# A minibinder for a Nocardia MarR family regulator

The starting design is a 74-residue, four-helix minibinder that lies across helices of a MarR family winged helix-turn-helix transcriptional regulator from Nocardia.

Target: MNETDRRALEIVLLEEEKSTTPGMLAERLGLTSAGVTIMLNRLEKQGYIVRSLHPTDRRRVIVMATEVADHRVRETVVPMIVETYKTLLSWYDSAELETIADFLTRVGELQRAHWQRLRDRAPYSKPEIPKMS

Starting binder: SNVEAAKLVIAAVVAGVLGGEFSIDMIVKEVSRFLSEEYGDEKATDKKTIKKARDILKSLVESAEEEERRRRRR

Modelled complex:
């Protein structure tokens, strides 16, 4: 399964029921109408999707993921989750977990502040200074 | 402030580092389902908890290019 196919499958799996159309996929993935048709035929042949008519507008096709697609994701993710949860997360109590979450949030805020400064200034006054030093 | 969000974030970071195949949104969804189904953690499936975890993870891994692109679309 190539990267475009994987991205399409993620969109279908994450979108609310009966909301994914070939047109939406073409737009989000940067594909032509013919390109999205070829992709959907491939995904359907592999058993990852089905297509049906929209319940109230029979000119529209909806794309839905199958249980095969759902199983594919779980086979990849669940082993990693089990290993992480049983080993790593069991070492910390609730307060420690909150501290870790706070740390990760602050790292993300520092990255956003860095990019905000680059966008909001005229020439960056000290471009060679390390962000974190 | 939410332990359940912290669990989702930590599990997703490690799963994402090791896995790499699926997006943050898919990983968070599956981690939440796993915690609920295997450990009975009903709070892990709370929509506010999931949103908080996704927001933290996206802020950690988004590049300047992705952030700039998203801002232009607003």
């Amino acid at each position: 399964m190539n990267e475009t196919d994987r991205r399409a499958l993620e969109i279908v799996l994450l979108e609310e029921e009966k909301s994914t159309t070939p047109g939406m996929l073409a737009e989000r993935l940067g594909l032509t109408s013919a390109g999205v048709t070829i992709m959907l035929n491939r995904l359907e042949k592999q058993g990852y999707i089905v297509r049906s008519l929209h319940p109230t507008d029979r000119r529209r096709v909806i794309v839905m993921a199958t249980e095969v697609a759902d199983h594919r994701v779980r086979e990849t993710v669940v082993p990693m989750i089990v290993e992480t949860y049983k080993t790593l997360l069991s070492w910390y109590d609730s307060a420690e977990l909150e501290t870790i979450a706070d740390f990760l949030t602050r790292v993300g805020e520092l990255q956003r502040a860095h990019w905000q400064r680059l966008r909001d200034r005229a020439p960056y006054s000290k471009p060679e200074i390390p962000k974190m030093s | 402030s939410n332990v359940e969000a912290a669990k989702l974030v930590i599990a997703a970071v490690v799963a994402g580092v090791l896995g790499g195949e699926f997006s943050i949104d898919m990983i968070v969804k599956e981690v939440s389902r796993f915690l609920s189904e295997e450990y009975g953690d009903e709070k892990a499936t709370d929509k506010k908890t999931i949103k908080k975890a996704r927001d933290i993870l996206k802020s950690l891994v988004e590049s300047a290019e992705e952030e700039e692109r998203r801002r232009r679309r607003r």

Binder helix 1 rests against target L89, L97 and I100, and helix 2 against V73, I81 and Y85. The loop between them meets target R6 and E10, while helices 3 and 4 span L104 to R119. All structures and binding outcomes here are computed rather than measured.

## E21I, E30D and R33Y

The first candidate changes E to I at position 21, E to D at 30 and R to Y at 33. Binder E21 contacts target R6 and R72, E30 touches V73 and V77, and R33 pairs with D70. Predicted binding decreases, and the starting design stays. No reliable pose emerges. Removing two salt bridges may contribute, but no replacement is isolated.

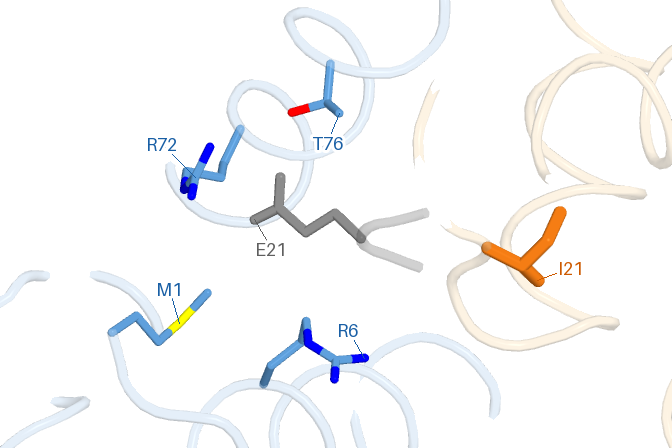
E21I overlaid on the earlier pose near target R6 and R72, with the old side chain gray, the new one orange and target residues blue. Throughout, dashed lines are the polar contacts of just the one model drawn; the text goes by what most predictions agree on, which may be fewer bonds.

## L18R and L35R

L becomes R at positions 18 and 35, where the leucines touch target M80 and Y85 respectively. This candidate is predicted to bind more strongly and becomes the running best. Binder R35 still lies against Y85, R18 has no stable contact, and V3 gains target L97. Arginine's long stem can plausibly stand in for leucine beside a ring, though either replacement could explain the gain.

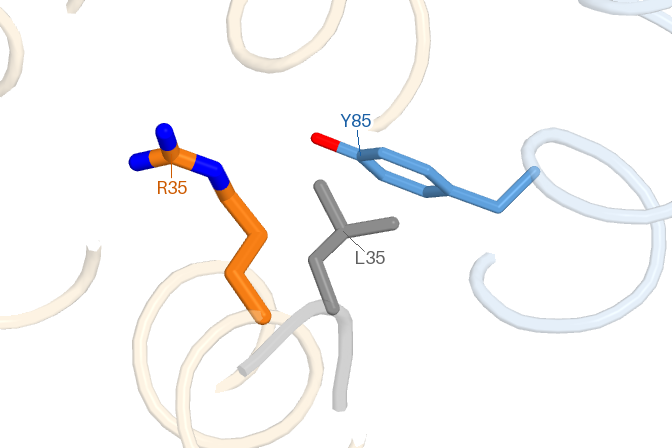
L35R beside target Y85.

## S59N

S becomes N at position 59, which rests on target G108. This makes the binder more potent in the model and is kept. Asparagine touches both G108 and R112, so its longer reach may outweigh the contacts lost between binder F22 and target E10, and binder L60 and target L104.

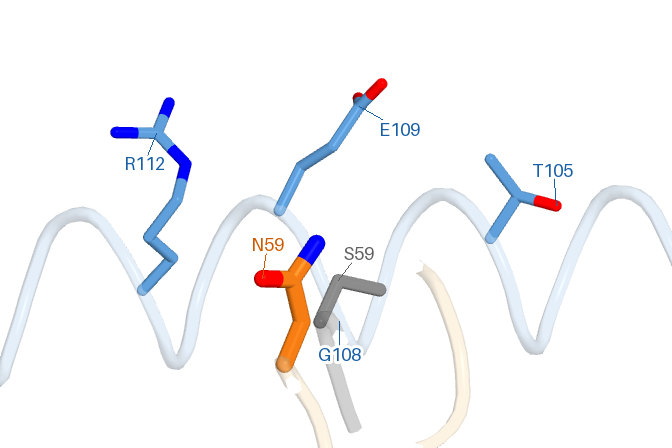
S59N near target G108 and R112.

## V9I, S36A and E68Y

This candidate changes V to I at position 9, S to A at 36 and E to Y at 68. Binder V9 touches target A101, S36 has no lasting contact, and E68 grazes R119. The prediction is enhanced binding, and all three carry forward. Only I9 holds a contact, still with A101. It may fill more space beside that small residue, but its share is unknown.

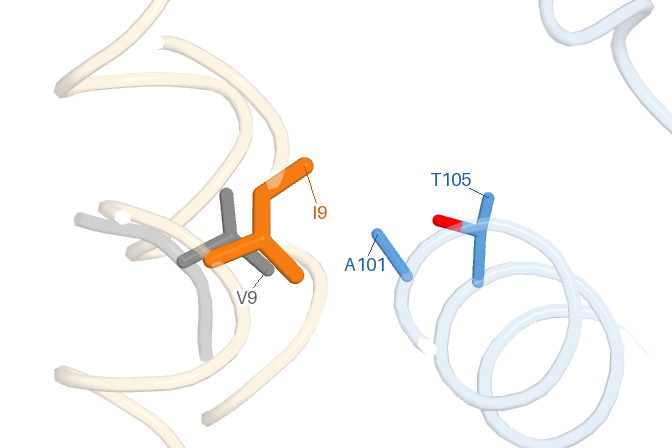
V9I near target A101 and T105.

## F22L

F becomes L at position 22, a loop residue lying against target R6, V73, T76 and V77. Incorporating it is expected to reduce affinity sharply, so it is dropped. The model finds no dependable pose, suggesting that leucine cannot cover this patch as the broad ring does.

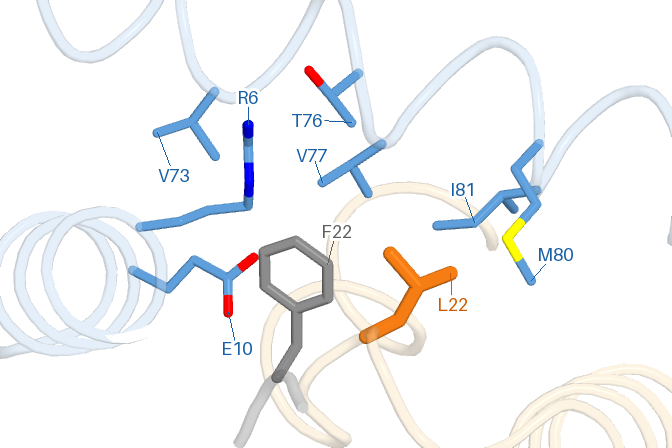
F22L among target R6, V73, T76 and V77.

## N2E

N becomes E at position 2, which only brushes target E98. Modelling suggests essentially unchanged binding, and the running best stands. Binder E2 sits near the like charge of E98, and V3 loses its backbone hydrogen bond there, apparently at little cost.

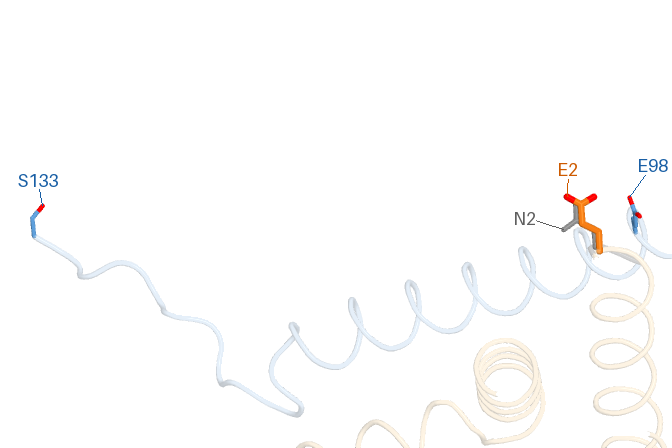
N2E near target E98.

## K29Y and E30Q

K becomes Y at position 29, and E becomes Q at 30. Binder K29 touches target L14 and hydrogen-bonds to the L13 backbone. Binder E30 touches V77 and pairs with R74, but lies near acidic D70. Predicted binding increases, and both are kept. Y29 retains L14 and Q30 retains V77, while those polar links go, as does binder D25's contact with L14. Relieved repulsion from D70, or a ring against leucine, could account for the gain.

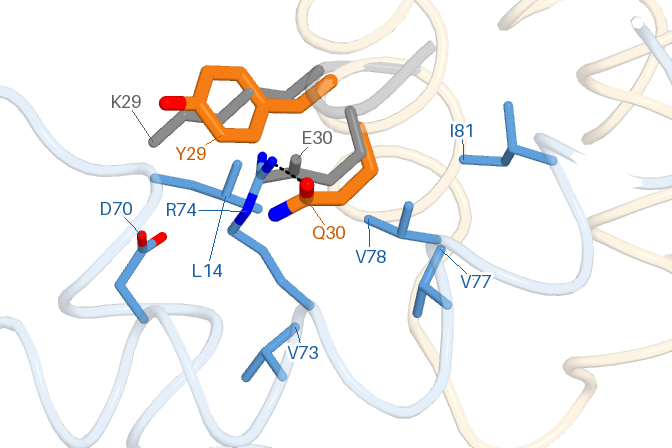
K29Y and E30Q near target L14, D70, R74 and V77.

## E21Y

E becomes Y at position 21, which lies against target R6. The candidate is computed to bind far more weakly than the running best and is discarded. Y21 keeps R6 and adds a backbone hydrogen bond to it. Elsewhere, binder V3 gains target E98, I9 loses A101, and R18 loses a salt bridge that had formed with E83. The cost may lie in these distant changes.

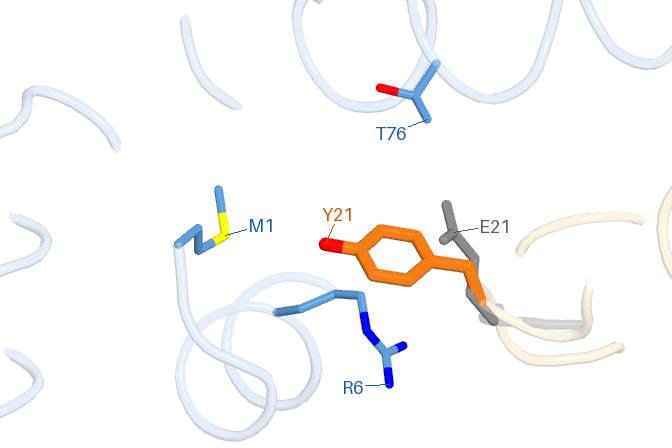
E21Y near target R6 and T76.

## F22L and R72A

F to L at position 22 comes with R to A at 72. Binder F22 covers target V73, T76 and V77, while binder R72 has no steady partner. The pair leaves the binder much less potent in the model and is dropped. No trustworthy pose results, as with F22L alone, so losing the ring is probably enough.

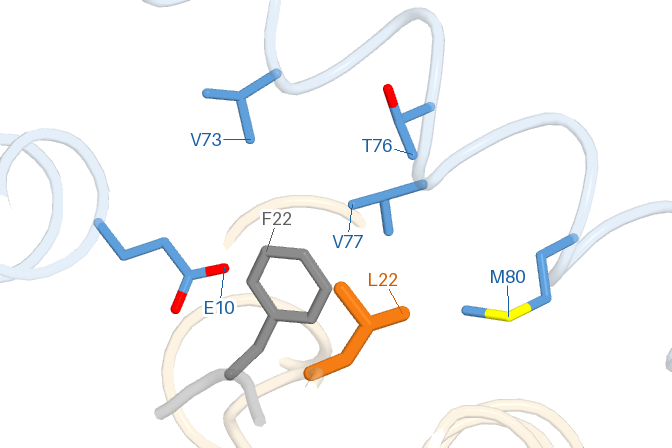
F22L near target V73, T76 and V77.

## E21Y and R72A

Here E becomes Y at position 21, beside target R6, and R becomes A at binder position 72, which lacks a stable contact. The prediction is greatly reduced binding, and neither is kept. The pose is uncertain. Tyrosine is already costly alone, so alanine's role is unclear.

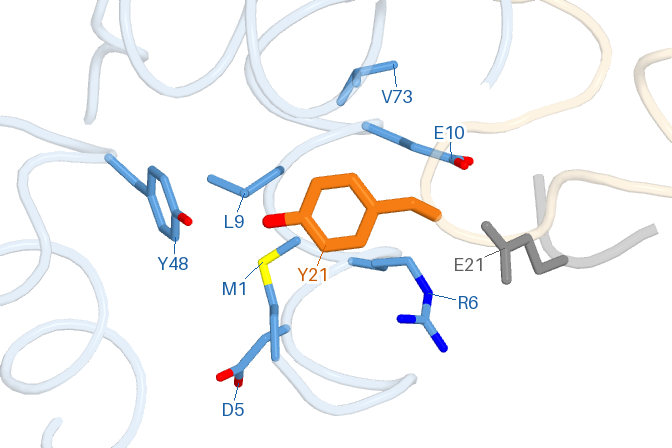
E21Y overlaid on the earlier pose near target R6 and E10.

## E21Y and E62P

E to Y at position 21, against target R6, joins E to P at 62, a loop residue grazing W115. Affinity is expected to fall steeply, and the pair is set aside. Y21 again hydrogen-bonds to R6 through the backbone, and P62 still grazes W115, but the binder shifts. Binder L60 gains target L104, while I9, V13 and R18 lose A101, L104 and M80 respectively. Loosening of helix 1 is a plausible cause.

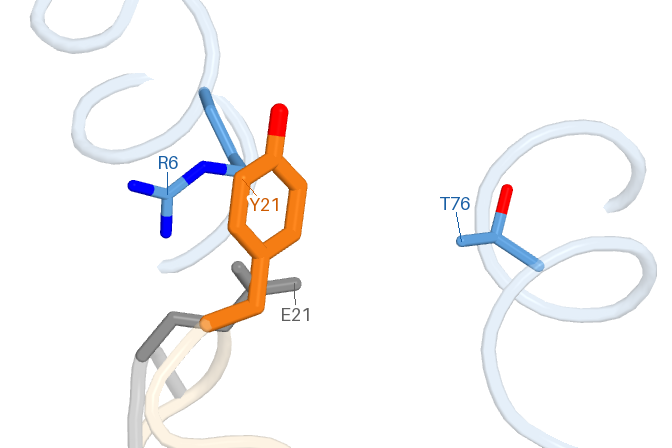
E21Y beside target R6 and T76.

## N2E on the updated binder

N to E at position 2, at the edge of target E98, returns in a binder carrying Y29 and Q30. Modelling suggests much the same binding, and it is not adopted. Glutamate merely skims E98, consistent with a peripheral position.

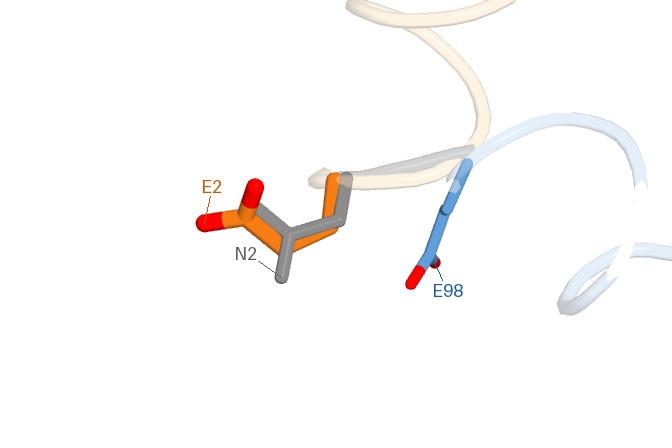
N2E beside target E98.

## E21F and E37I

E becomes F at position 21, against target R6, and E becomes I at 37, which has no regular partner. Predicted binding hardly changes, and the running best remains. F21 keeps R6, I37 makes no stable contact, and binder E67 gains packing against target R119. Ring size alone therefore seems not to explain tyrosine's penalty, although I37 could be compensating.

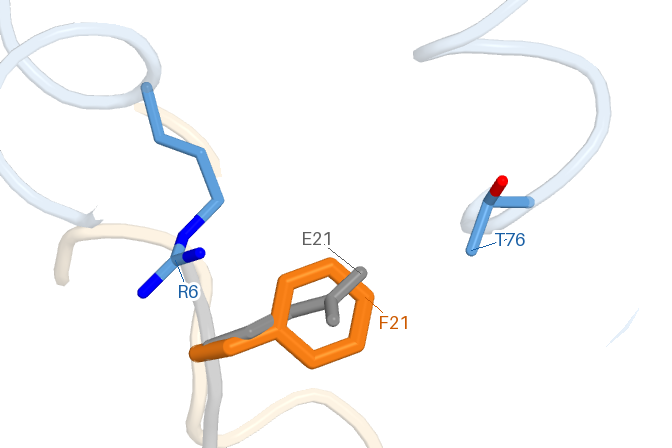
E21F near target R6 and T76.

## R33S and E37D

R becomes S at position 33, and E becomes D at 37. Binder R33 pairs with target D70 and lies against R74 despite their like charges; E37 has no settled contact. This candidate is predicted to bind far more weakly and is discarded. No convincing pose appears. Serine cannot replace the salt bridge, a likely but unisolated cause.

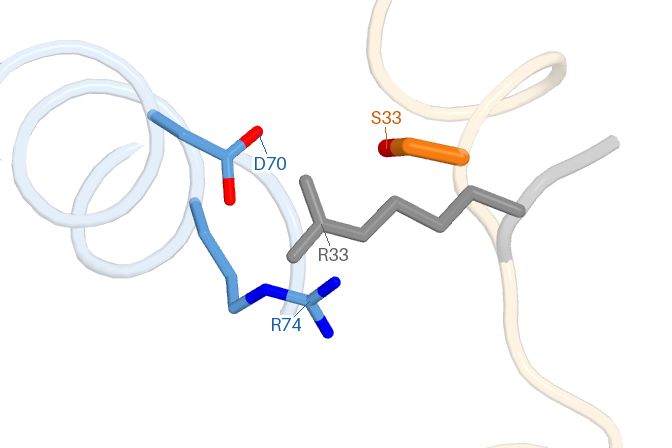
R33S near target D70 and R74.

## K7L, V13I and E67R

This candidate changes K to L at position 7, V to I at 13 and E to R at 67. Binder K7 touches target Y85, L89 and L97, V13 touches L104, and E67 touches W115 and pairs with R119. The binder is less potent in the model, and all three are dropped. The pose moves: L7 loses its contacts, I13 turns to T84 and L88, and R67 keeps W115 without the salt bridge. Reseating helix 1 and reversing a charge may both cost something.

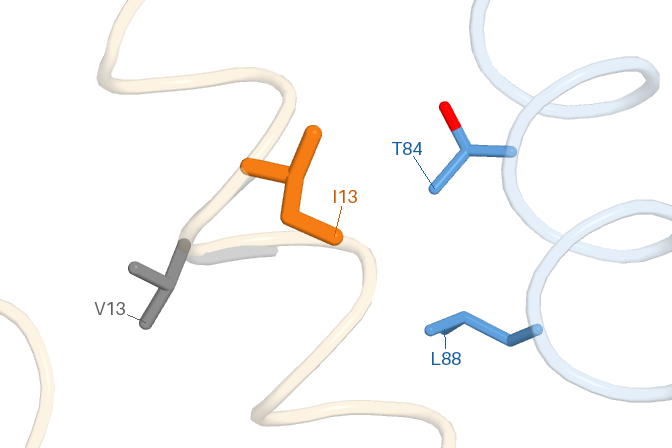
V13I near target T84 and L88, with the old binder overlaid on the new pose.

## Q30I and E37K

Q becomes I at position 30, against target V77, and E becomes K at 37, which has no consistent partner. The prediction is much weaker binding, and neither is retained. I30 touches both R74 and V77, and binder L60 gains L104, but K37 approaches the positive R74. Repulsion, or a nonpolar group beside that arginine, may outweigh the added packing.

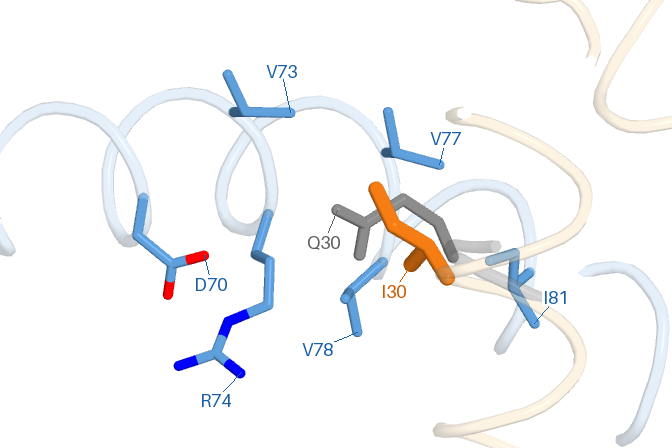
Q30I near target R74 and V77.

## The resulting design

The overall best carries V9I, L18R, K29Y, E30Q, L35R, S36A, S59N and E68Y. It is predicted to bind far better than the start, with a confidently modelled interface.

Final binder: SNVEAAKLIIAAVVAGVRGGEFSIDMIVYQVSRFRAEEYGDEKATDKKTIKKARDILKNLVESAEEEYRRRRRR

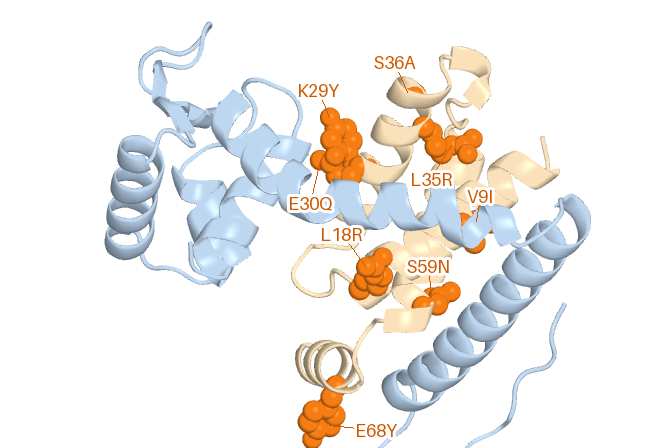
The final complex, with the target pale blue, the binder pale orange and changed side chains as orange spheres.

## What the target wants

The predictions favor a nonpolar core: binder I9, I10, V13 and V14 against target L88 to L104, M26 against L13 and L14, and V31 and F34 against I81. Phenylalanine at 22, over target V73, T76 and V77, and asparagine at 59, beside G108 and R112, are each supported by a single replacement.

Around this core, the models favor long charged side chains: binder R33 with target D70, R18 with E83, E38 with K86 and E67 with R119, plus K7 and R35 along Y85. Binder Y29 and neutral, polar Q30 are favored as a pair.

The clearest things to avoid are leucine at 22 and tyrosine at 21. Evidence from combined replacements also argues against removing binder R33, changing K7, V13 and E67 together, or pairing I30 with K37 beside target R74.